Substitutions in a minibinder directed at a thioesterase-like protein

The target was a fluoroacetyl-CoA-specific thioesterase-like domain-containing protein from candidate division NC10, possibly represented here by a single domain. Its binding site combined the edge of a β-sheet with neighboring helices and loops.

Target sequence: MSLYEGMTFGNAWRVTGTEAADRHGNPFVHVLTTPVVVEWMEEVATAGVQPHLSEGQGTVGSVVKMTHLAPTPIGLMVKVVAKLTHIDGRRLTFRIEAFDEVEKIAECRHERVIVDLTRFHEKAEKKVGGASRGDSADRPSEFA

Starting binder, 64 residues: MKLKLMSINKRLNEETGKYTVTFYYENVDDPSKKYRYTEIRESSPLPNYDFNIPAEDKLEEIEQ

This is the structural model for those sequences.
Amino acid sequence: MSLYEGMTFGNAWRVTGTEAADRHGNPFVHVLTTPVVVEWMEEVATAGVQPHLSEGQGTVGSVVKMTHLAPTPIGLMVKVVAKLTHIDGRRLTFRIEAFDEVEKIAECRHERVIVDLTRFHEKAEKKVGGASRGDSADRPSEFA
Amino acid sequence: MKLKLMSINKRLNEETGKYTVTFYYENVDDPSKKYRYTEIRESSPLPNYDFNIPAEDKLEEIEQ
């Protein structure tokens, strides 16, 4: 693991119709929705740290505390910058900020946990396998 | 009542693998009126939360 406190990661997106609130019930303003900003912030942190992890590792998000400070209309660019502020064993803490072309539009305290991807996937597959096994063992024929 | 989504908190319960997601809203016409709504989710993306704006009786008013 080659992570250190103070590292920064970034990415940028243009706001399009698929990221705007108007498709979901705001008839007055076509602006970037809050859930999309959260998704972009998590993506920057996830992608930023991945190259610095040991083979077979990944991260899972454990905490998001995000505030959306200002609206951004369709057509503007949004830059997201994540700073790795604290490393505590496998727990990573980030301060993440988003800016449109005018101002800071959002901030987030974010935590991720480093996990062994093989064990994490095996645990998830057991939940699906248990449900599938129950379905398979007790699934009636739909056609007689 | 018309609401504006102002913030989102999400926390993983590491024992269950499920997330507690809390949405914070303000009344568009009276920003001193604030509300929250909490749900338990699997680890799915957030982009469809606008489809799930809760009914007024499921909102918890936040005291100032």
């Amino acid at each position: 693991m080659s992570l250190y406190e103070g590292m920064t990661f970034g990415n940028a997106w243009r706001v399009t119709g698929t990221e705007a609130a108007d498709r979901h019930g705001n008839p007055f303003v076509h602006v970037l929705t809050t859930p999309v900003v959260v998704e972009w912030m998590e993506e920057v942190a996830t992608a930023g740290v991945q190259p610095h992890l040991s083979e077979g590792q990944g991260t899972v998000g454990s905490v998001v505390k995000m505030t959306h400070l200002a609206p951004t209309p369709i057509g503007l660019m949004v830059k997201v910058v994540a700073k790795l502020t604290h490393i505590d064993g496998r727990r990573l803490t980030f301060r993440i900020e988003a800016f449109d072309e005018v101002e800071k539009i959002a901030e987030c305290r974010h935590e991720r946990v480093i996990v062994d991807l093989t064990r994490f996937h095996e645990k998830a597959e057991k939940k699906v396998g248990g449900a599938s096994r129950g379905d398979s063992a007790d699934r009636p024929s739909e056609f007689a | 009542m018309k609401l504006k989504l102002m913030s989102i908190n999400k926390r993983l319960n590491e024992e269950t693998g499920k997330y507690t997601v809390t949405f914070y809203y303000e009344n568009v016409d009276d920003p001193s009126k604030k509300y929250r709504y909490t749900e338990i989710r699997e680890s799915s993306p957030l982009p469809n939360y606008d489809f799930n704006i809760p009914a007024e009786d499921k909102l918890e008013e936040i005291e100032q």

All structures were modeled, and every effect on binding is a prediction rather than a measurement. Initially, the binder's first strand paired with target Ser62 to His68 through backbone hydrogen bonds, while binder Ile8 and Leu46 rested on the target helix bearing Pro35 and Val38. Each variant carried one binder substitution and was compared with the parent sequence, meaning the best design up to that point.

I8Y sharply reduced predicted binding. Binder Ile8 had lain against target Thr34, Pro35 and Val38 while pairing with the Met66 backbone, whereas the variant could not be placed with confidence. The aromatic ring was probably too large for the space between strand and helix.

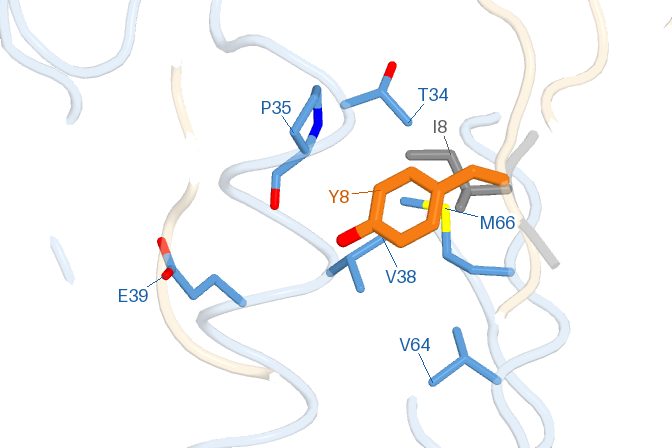
I8Y overlaid on the parent pose near target Thr34, Pro35, Val38 and Met66, with the old side chain gray, the new one orange and target residues blue. In every panel, a dashed line is a polar contact in that particular model; a bond that most other predictions lack is treated as absent in the text.

With P45N, predicted affinity fell steeply. Binder Pro45 had no persistent target contact, so contacts did not explain why the variant lacked a reliable pose. Proline restricts the backbone and may have held its loop in shape.

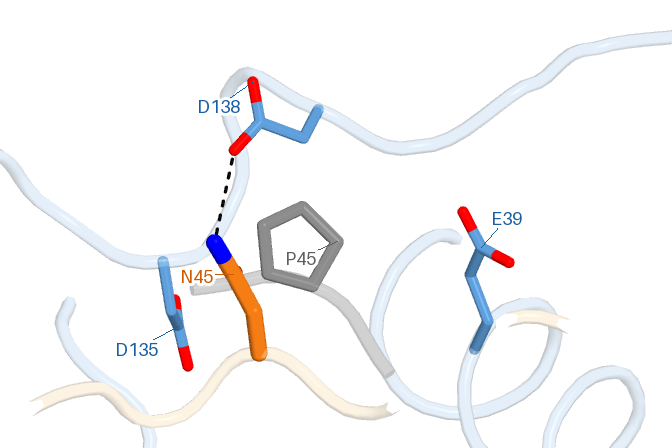
P45N with target Glu39, Asp135 and Asp138.

E14D was expected to reduce affinity. Glu14, in a binder loop, had formed a salt bridge with target Arg91, and the variant's placement was uncertain. Aspartate keeps the charge but is one methylene shorter, suggesting that reach mattered.

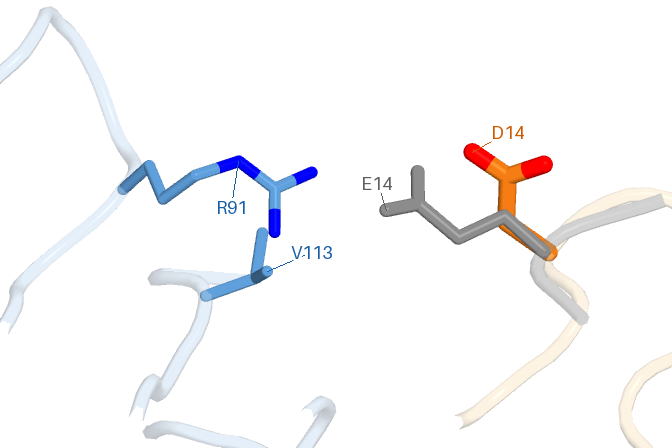
E14D with target Arg91 and Val113.

L5V left predicted binding essentially unchanged and was not adopted. Although the pose shifted, valine on the binder's first strand touched target Thr34 as leucine had, so the longer side chain apparently offered little advantage.

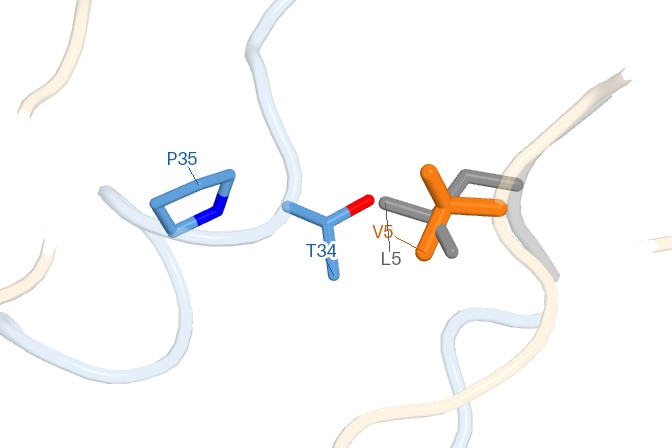
L5V beside target Thr34 and Pro35.

Predicted affinity dropped markedly with L12Q. Binder Leu12, on the first strand, had both leaned on target Ser62 and paired with its backbone, but no dependable pose emerged for the variant. Because glutamine can make the same backbone bond, the loss probably arose from its polar side chain.

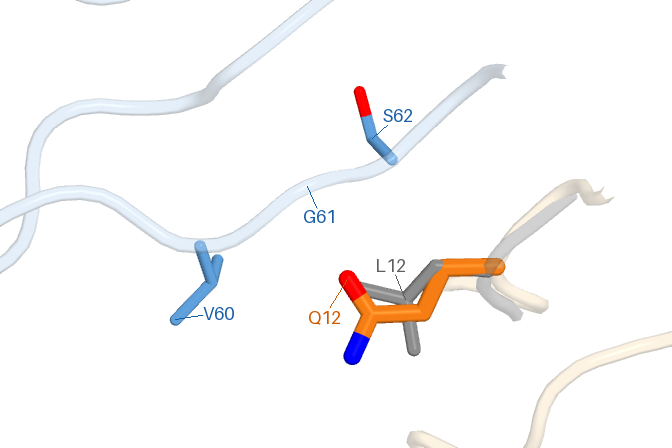
L12Q overlaid on the parent pose near target Val60, Gly61 and Ser62.

L12H greatly reduced predicted binding. The pose was again uncertain, suggesting that a polar ring replaced leucine beside target Ser62 no better than a flexible amide had.

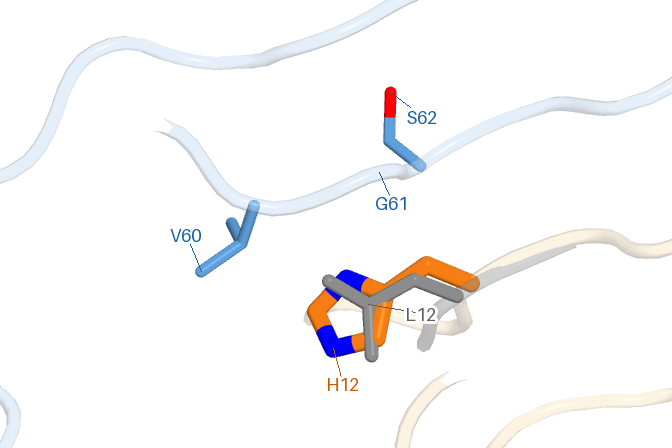
L12H overlaid on the parent pose near target Val60, Gly61 and Ser62.

For E14W, predicted affinity fell far below that of the parent sequence, and the binder could not be reliably positioned. Tryptophan removed the charge that had paired with target Arg91, and its bulk may have added to the cost.

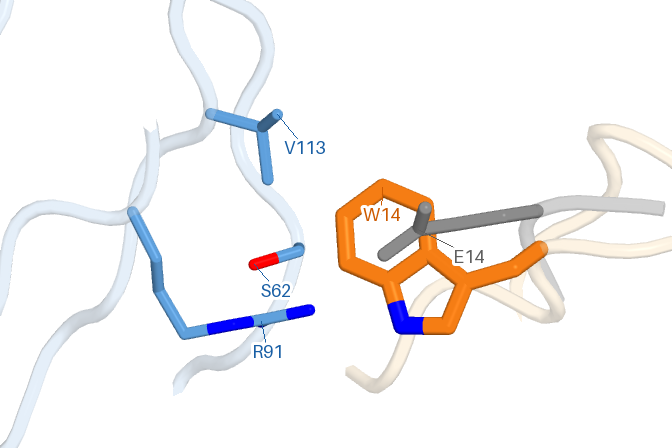
E14W overlaid on the parent pose near target Ser62, Arg91 and Val113.

N9E greatly improved predicted binding and entered the parent sequence. Both residues on the binder's first strand lay against target Lys65, and glutamate plausibly complemented its positive charge, although no salt bridge was modeled. The pose also shifted: binder Asp50 gained packing and a hydrogen bond with target Thr34, while binder Ile8 lost contact with target Pro35 and Val38.

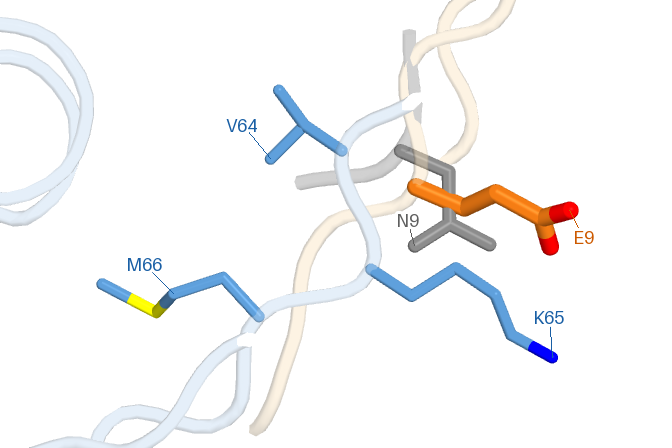
N9E with target Val64, Lys65 and Met66.

S44W was expected to reduce affinity substantially. Binder Ser44, in a loop, had only grazed target Glu42, whereas tryptophan hydrogen-bonded to it and covered target Gly61 to Val64 and Ala144. The binder moved, however, separating its Leu46 from target Val38 and its Asn48 from target Thr33, and breaking its Asp50 hydrogen bond. These losses apparently outweighed the added packing.

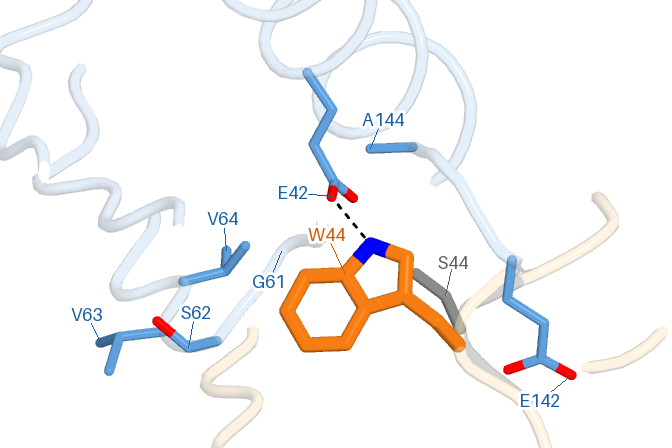
S44W with target Glu42, Gly61 to Val64, and Ala144.

K10S caused a large fall in predicted affinity. Binder Lys10 had formed a salt bridge with target Glu42 and met Val64 through both packing and backbone pairing. Serine, short and uncharged, presumably could not span the gap from strand to helix, and no convincing pose resulted.

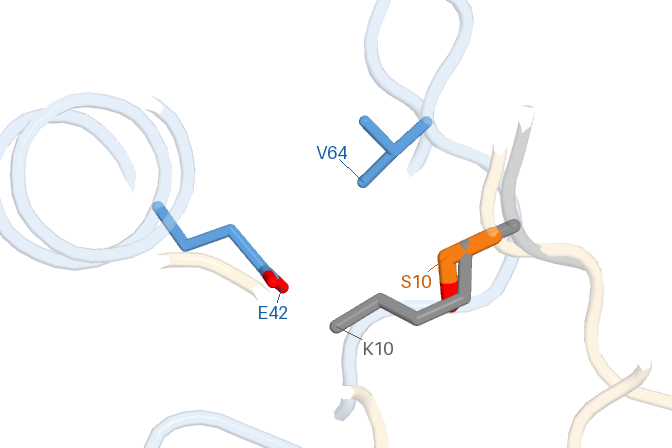
K10S overlaid on the parent pose near target Glu42 and Val64.

With F51V, predicted affinity rose, and the substitution was carried forward. In the parent sequence, binder Phe51 had only brushed target Val31, whereas valine settled against target Ala21. The smaller hydrophobic side chain seemed to fit better where these loops met, even though binder Arg11 now approached the like-charged target Lys65.

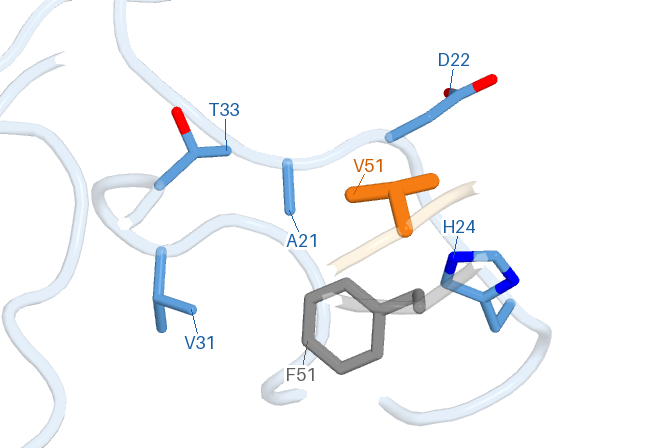
F51V with target Ala21, His24, Val31 and Thr33.

E9Q reduced predicted binding. Binder Gln9 still touched target Lys65 and was similar in size to glutamate, which pointed to the missing negative charge as the cause.

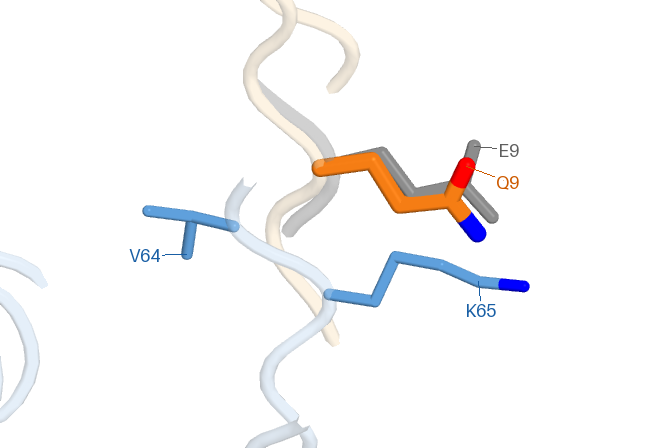
E9Q beside target Val64 and Lys65.

N48V lowered predicted affinity sharply. Binder Asn48, in a loop, had rested on target Thr33 and Pro35, but valine met Val36 instead, in a shifted pose. Binder Leu46 left target Val38, and binder Asp50 lost its hydrogen bond to the target Thr34 backbone. The branched, nonpolar residue may have displaced the surrounding loop.

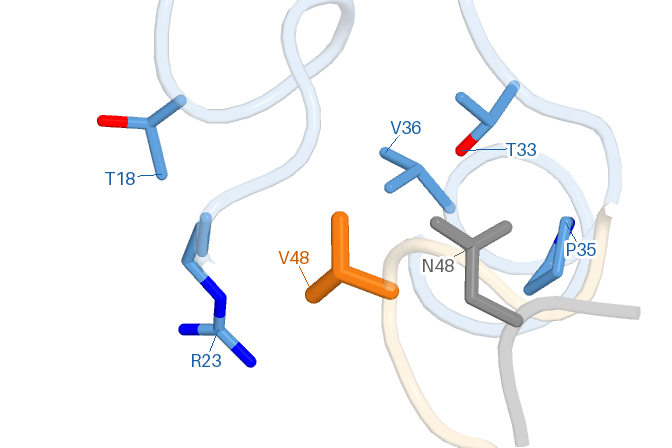
N48V, with the parent binder overlaid on the new pose, near target Thr33, Pro35 and Val36.

Predicted binding was much reduced by K10L. Leucine preserved packing and backbone pairing with target Val64 but could not form the salt bridge to Glu42, probably the main loss. As the pose shifted, binder Leu46 also parted from target Pro35, and binder Asp50 from the target Thr34 backbone.

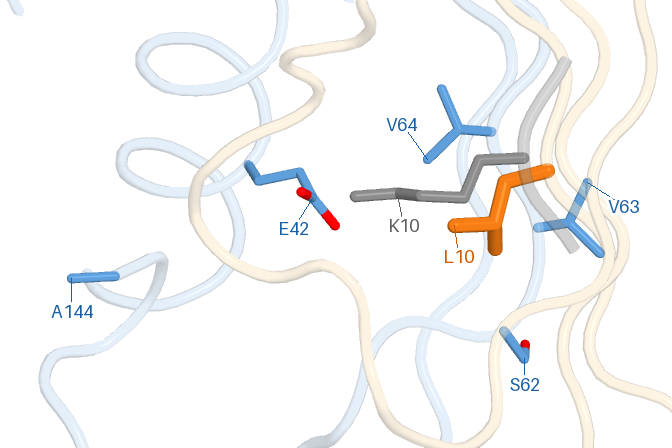
K10L with target Glu42, Ser62, Val63 and Val64.

K10I was expected to reduce affinity greatly. Contacts with target Val64 survived, but the salt bridge to target Glu42 and the bond from binder Asp50 to the target Thr34 backbone did not. Taken with the serine and leucine variants, this implied a need for lysine's long, positively charged side chain.

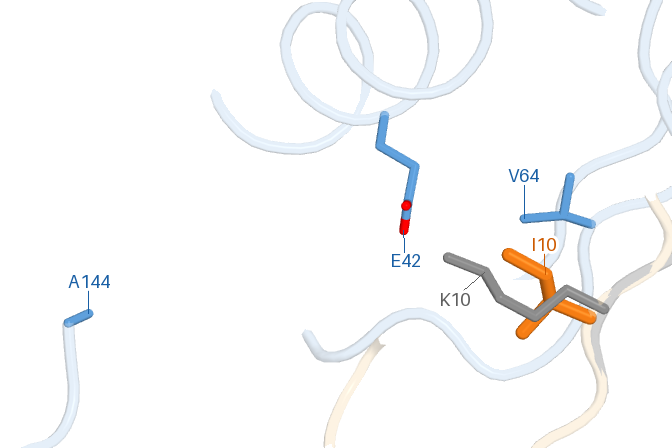
K10I with target Glu42, Val64 and Ala144.

With D50Y, predicted affinity fell steeply. Binder Asp50, in a loop, had touched target Thr33 and hydrogen-bonded to both the backbone and side chain of Thr34. Tyrosine contacted target Ala21 and Thr33 in an altered pose but made neither bond. A compact carboxylate is well suited to accepting hydrogen bonds at the start of a helix, a role that aromatic packing apparently could not replace.

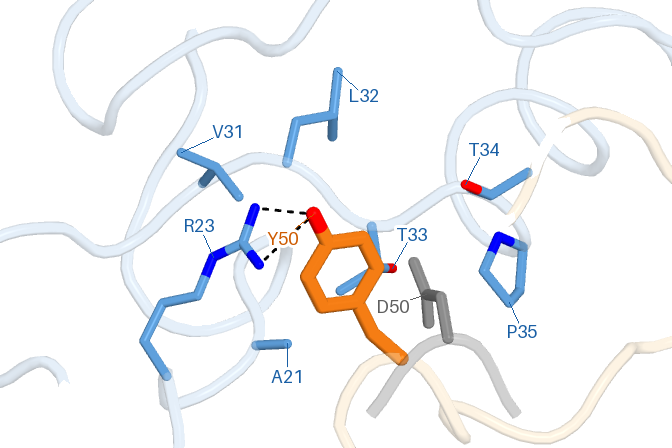
D50Y with target Ala21, Thr33 and Thr34.

After E9D, predicted binding was about the same, and the parent sequence kept glutamate. The pose shifted, leaving binder Asp9 only marginally in touch with target Val64 and Lys65. That aspartate was tolerated, while both neutral amides fared worse than glutamate, suggested that charge mattered more here than close packing.

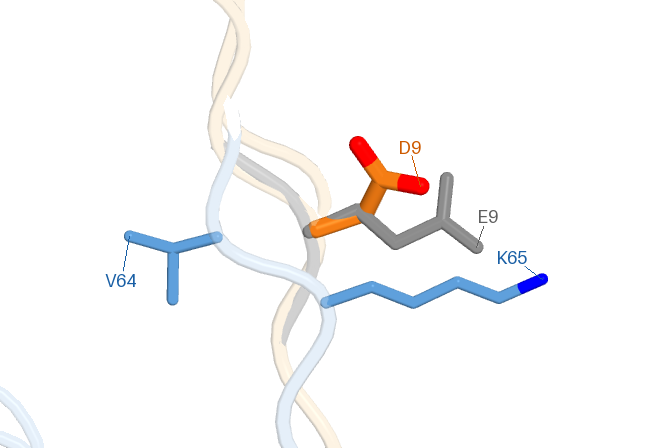
E9D beside target Val64 and Lys65.

L5S was expected to enhance affinity and was retained. Binder Ser5 replaced a packing contact with a hydrogen bond to target Thr34, which neither the leucine nor the valine side chain could offer. Binder Ile8 also regained target Pro35 and Val38, binder Asn48 hydrogen-bonded to target Thr33, and binder Arg11 no longer crowded target Lys65. The small polar residue may have let the interface seat more closely.

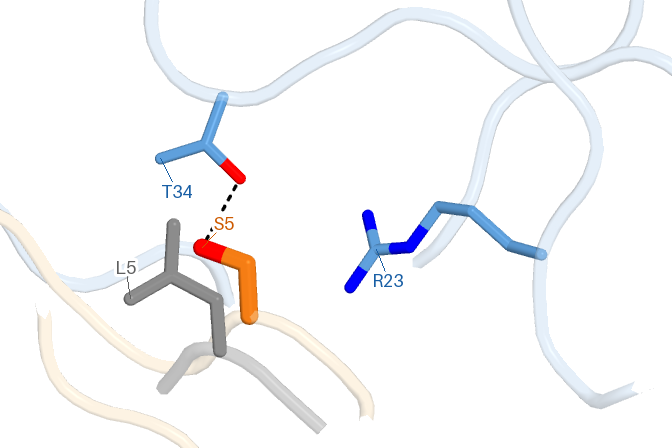
L5S with target Arg23 and Thr34.

Y49H lowered predicted affinity. Binder Tyr49 had made only a glancing contact with target Pro35, and histidine made no lasting one. The neighboring binder Asn48 lost its hydrogen bond to target Thr33 and its contact with Pro35, so tyrosine may have acted indirectly by supporting the loop.

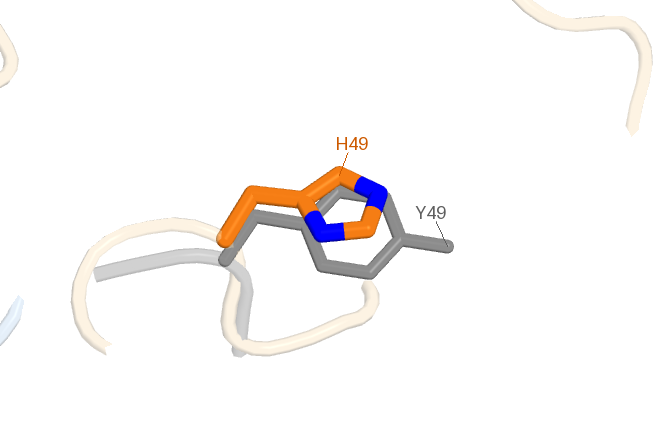
Y49H, with no target residue near enough to be drawn.

The best design overall combined L5S, N9E and F51V. Its interface was modeled with confidence, and its predicted binding was greatly improved over that of the starting binder.

Final binder: MKLKSMSIEKRLNEETGKYTVTFYYENVDDPSKKYRYTEIRESSPLPNYDVNIPAEDKLEEIEQ

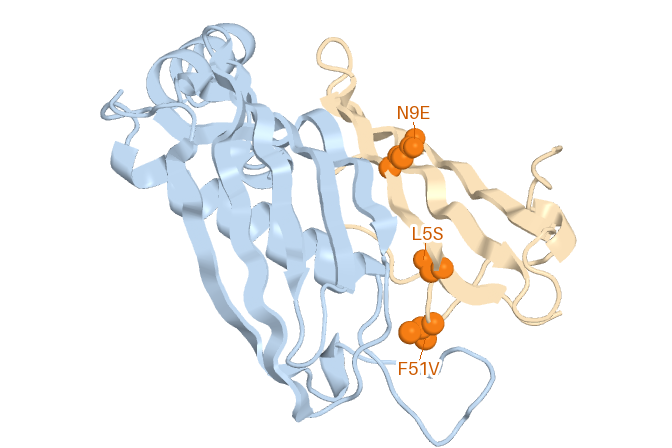
The final complex, with the target pale blue, the binder pale orange and the side chains introduced by L5S, N9E and F51V as orange spheres.

Overall, the predictions favored a binder strand paired through the backbones of Met6, Ile8, Lys10 and Leu12 with target His68, Met66, Val64 and Ser62, respectively. They also favored complementary charges: binder Lys10 for target Glu42, an acidic residue at binder position 9 for target Lys65, and the full reach of binder Glu14 for target Arg91. Around target Thr33 and Thr34, the preferred binder residues were small hydrogen-bonding ones, namely Ser5, Asn48 and Asp50. Aliphatic side chains suited binder positions 8, 12 and 51.

The predictions disfavored large aromatic replacements at binder positions 8, 14, 44 and 50, neutral residues at 9 and 10, polar residues at 12, and valine at 48. They also supported keeping binder Pro45 and Tyr49, which made little direct contact but may have shaped the loop facing the target helix.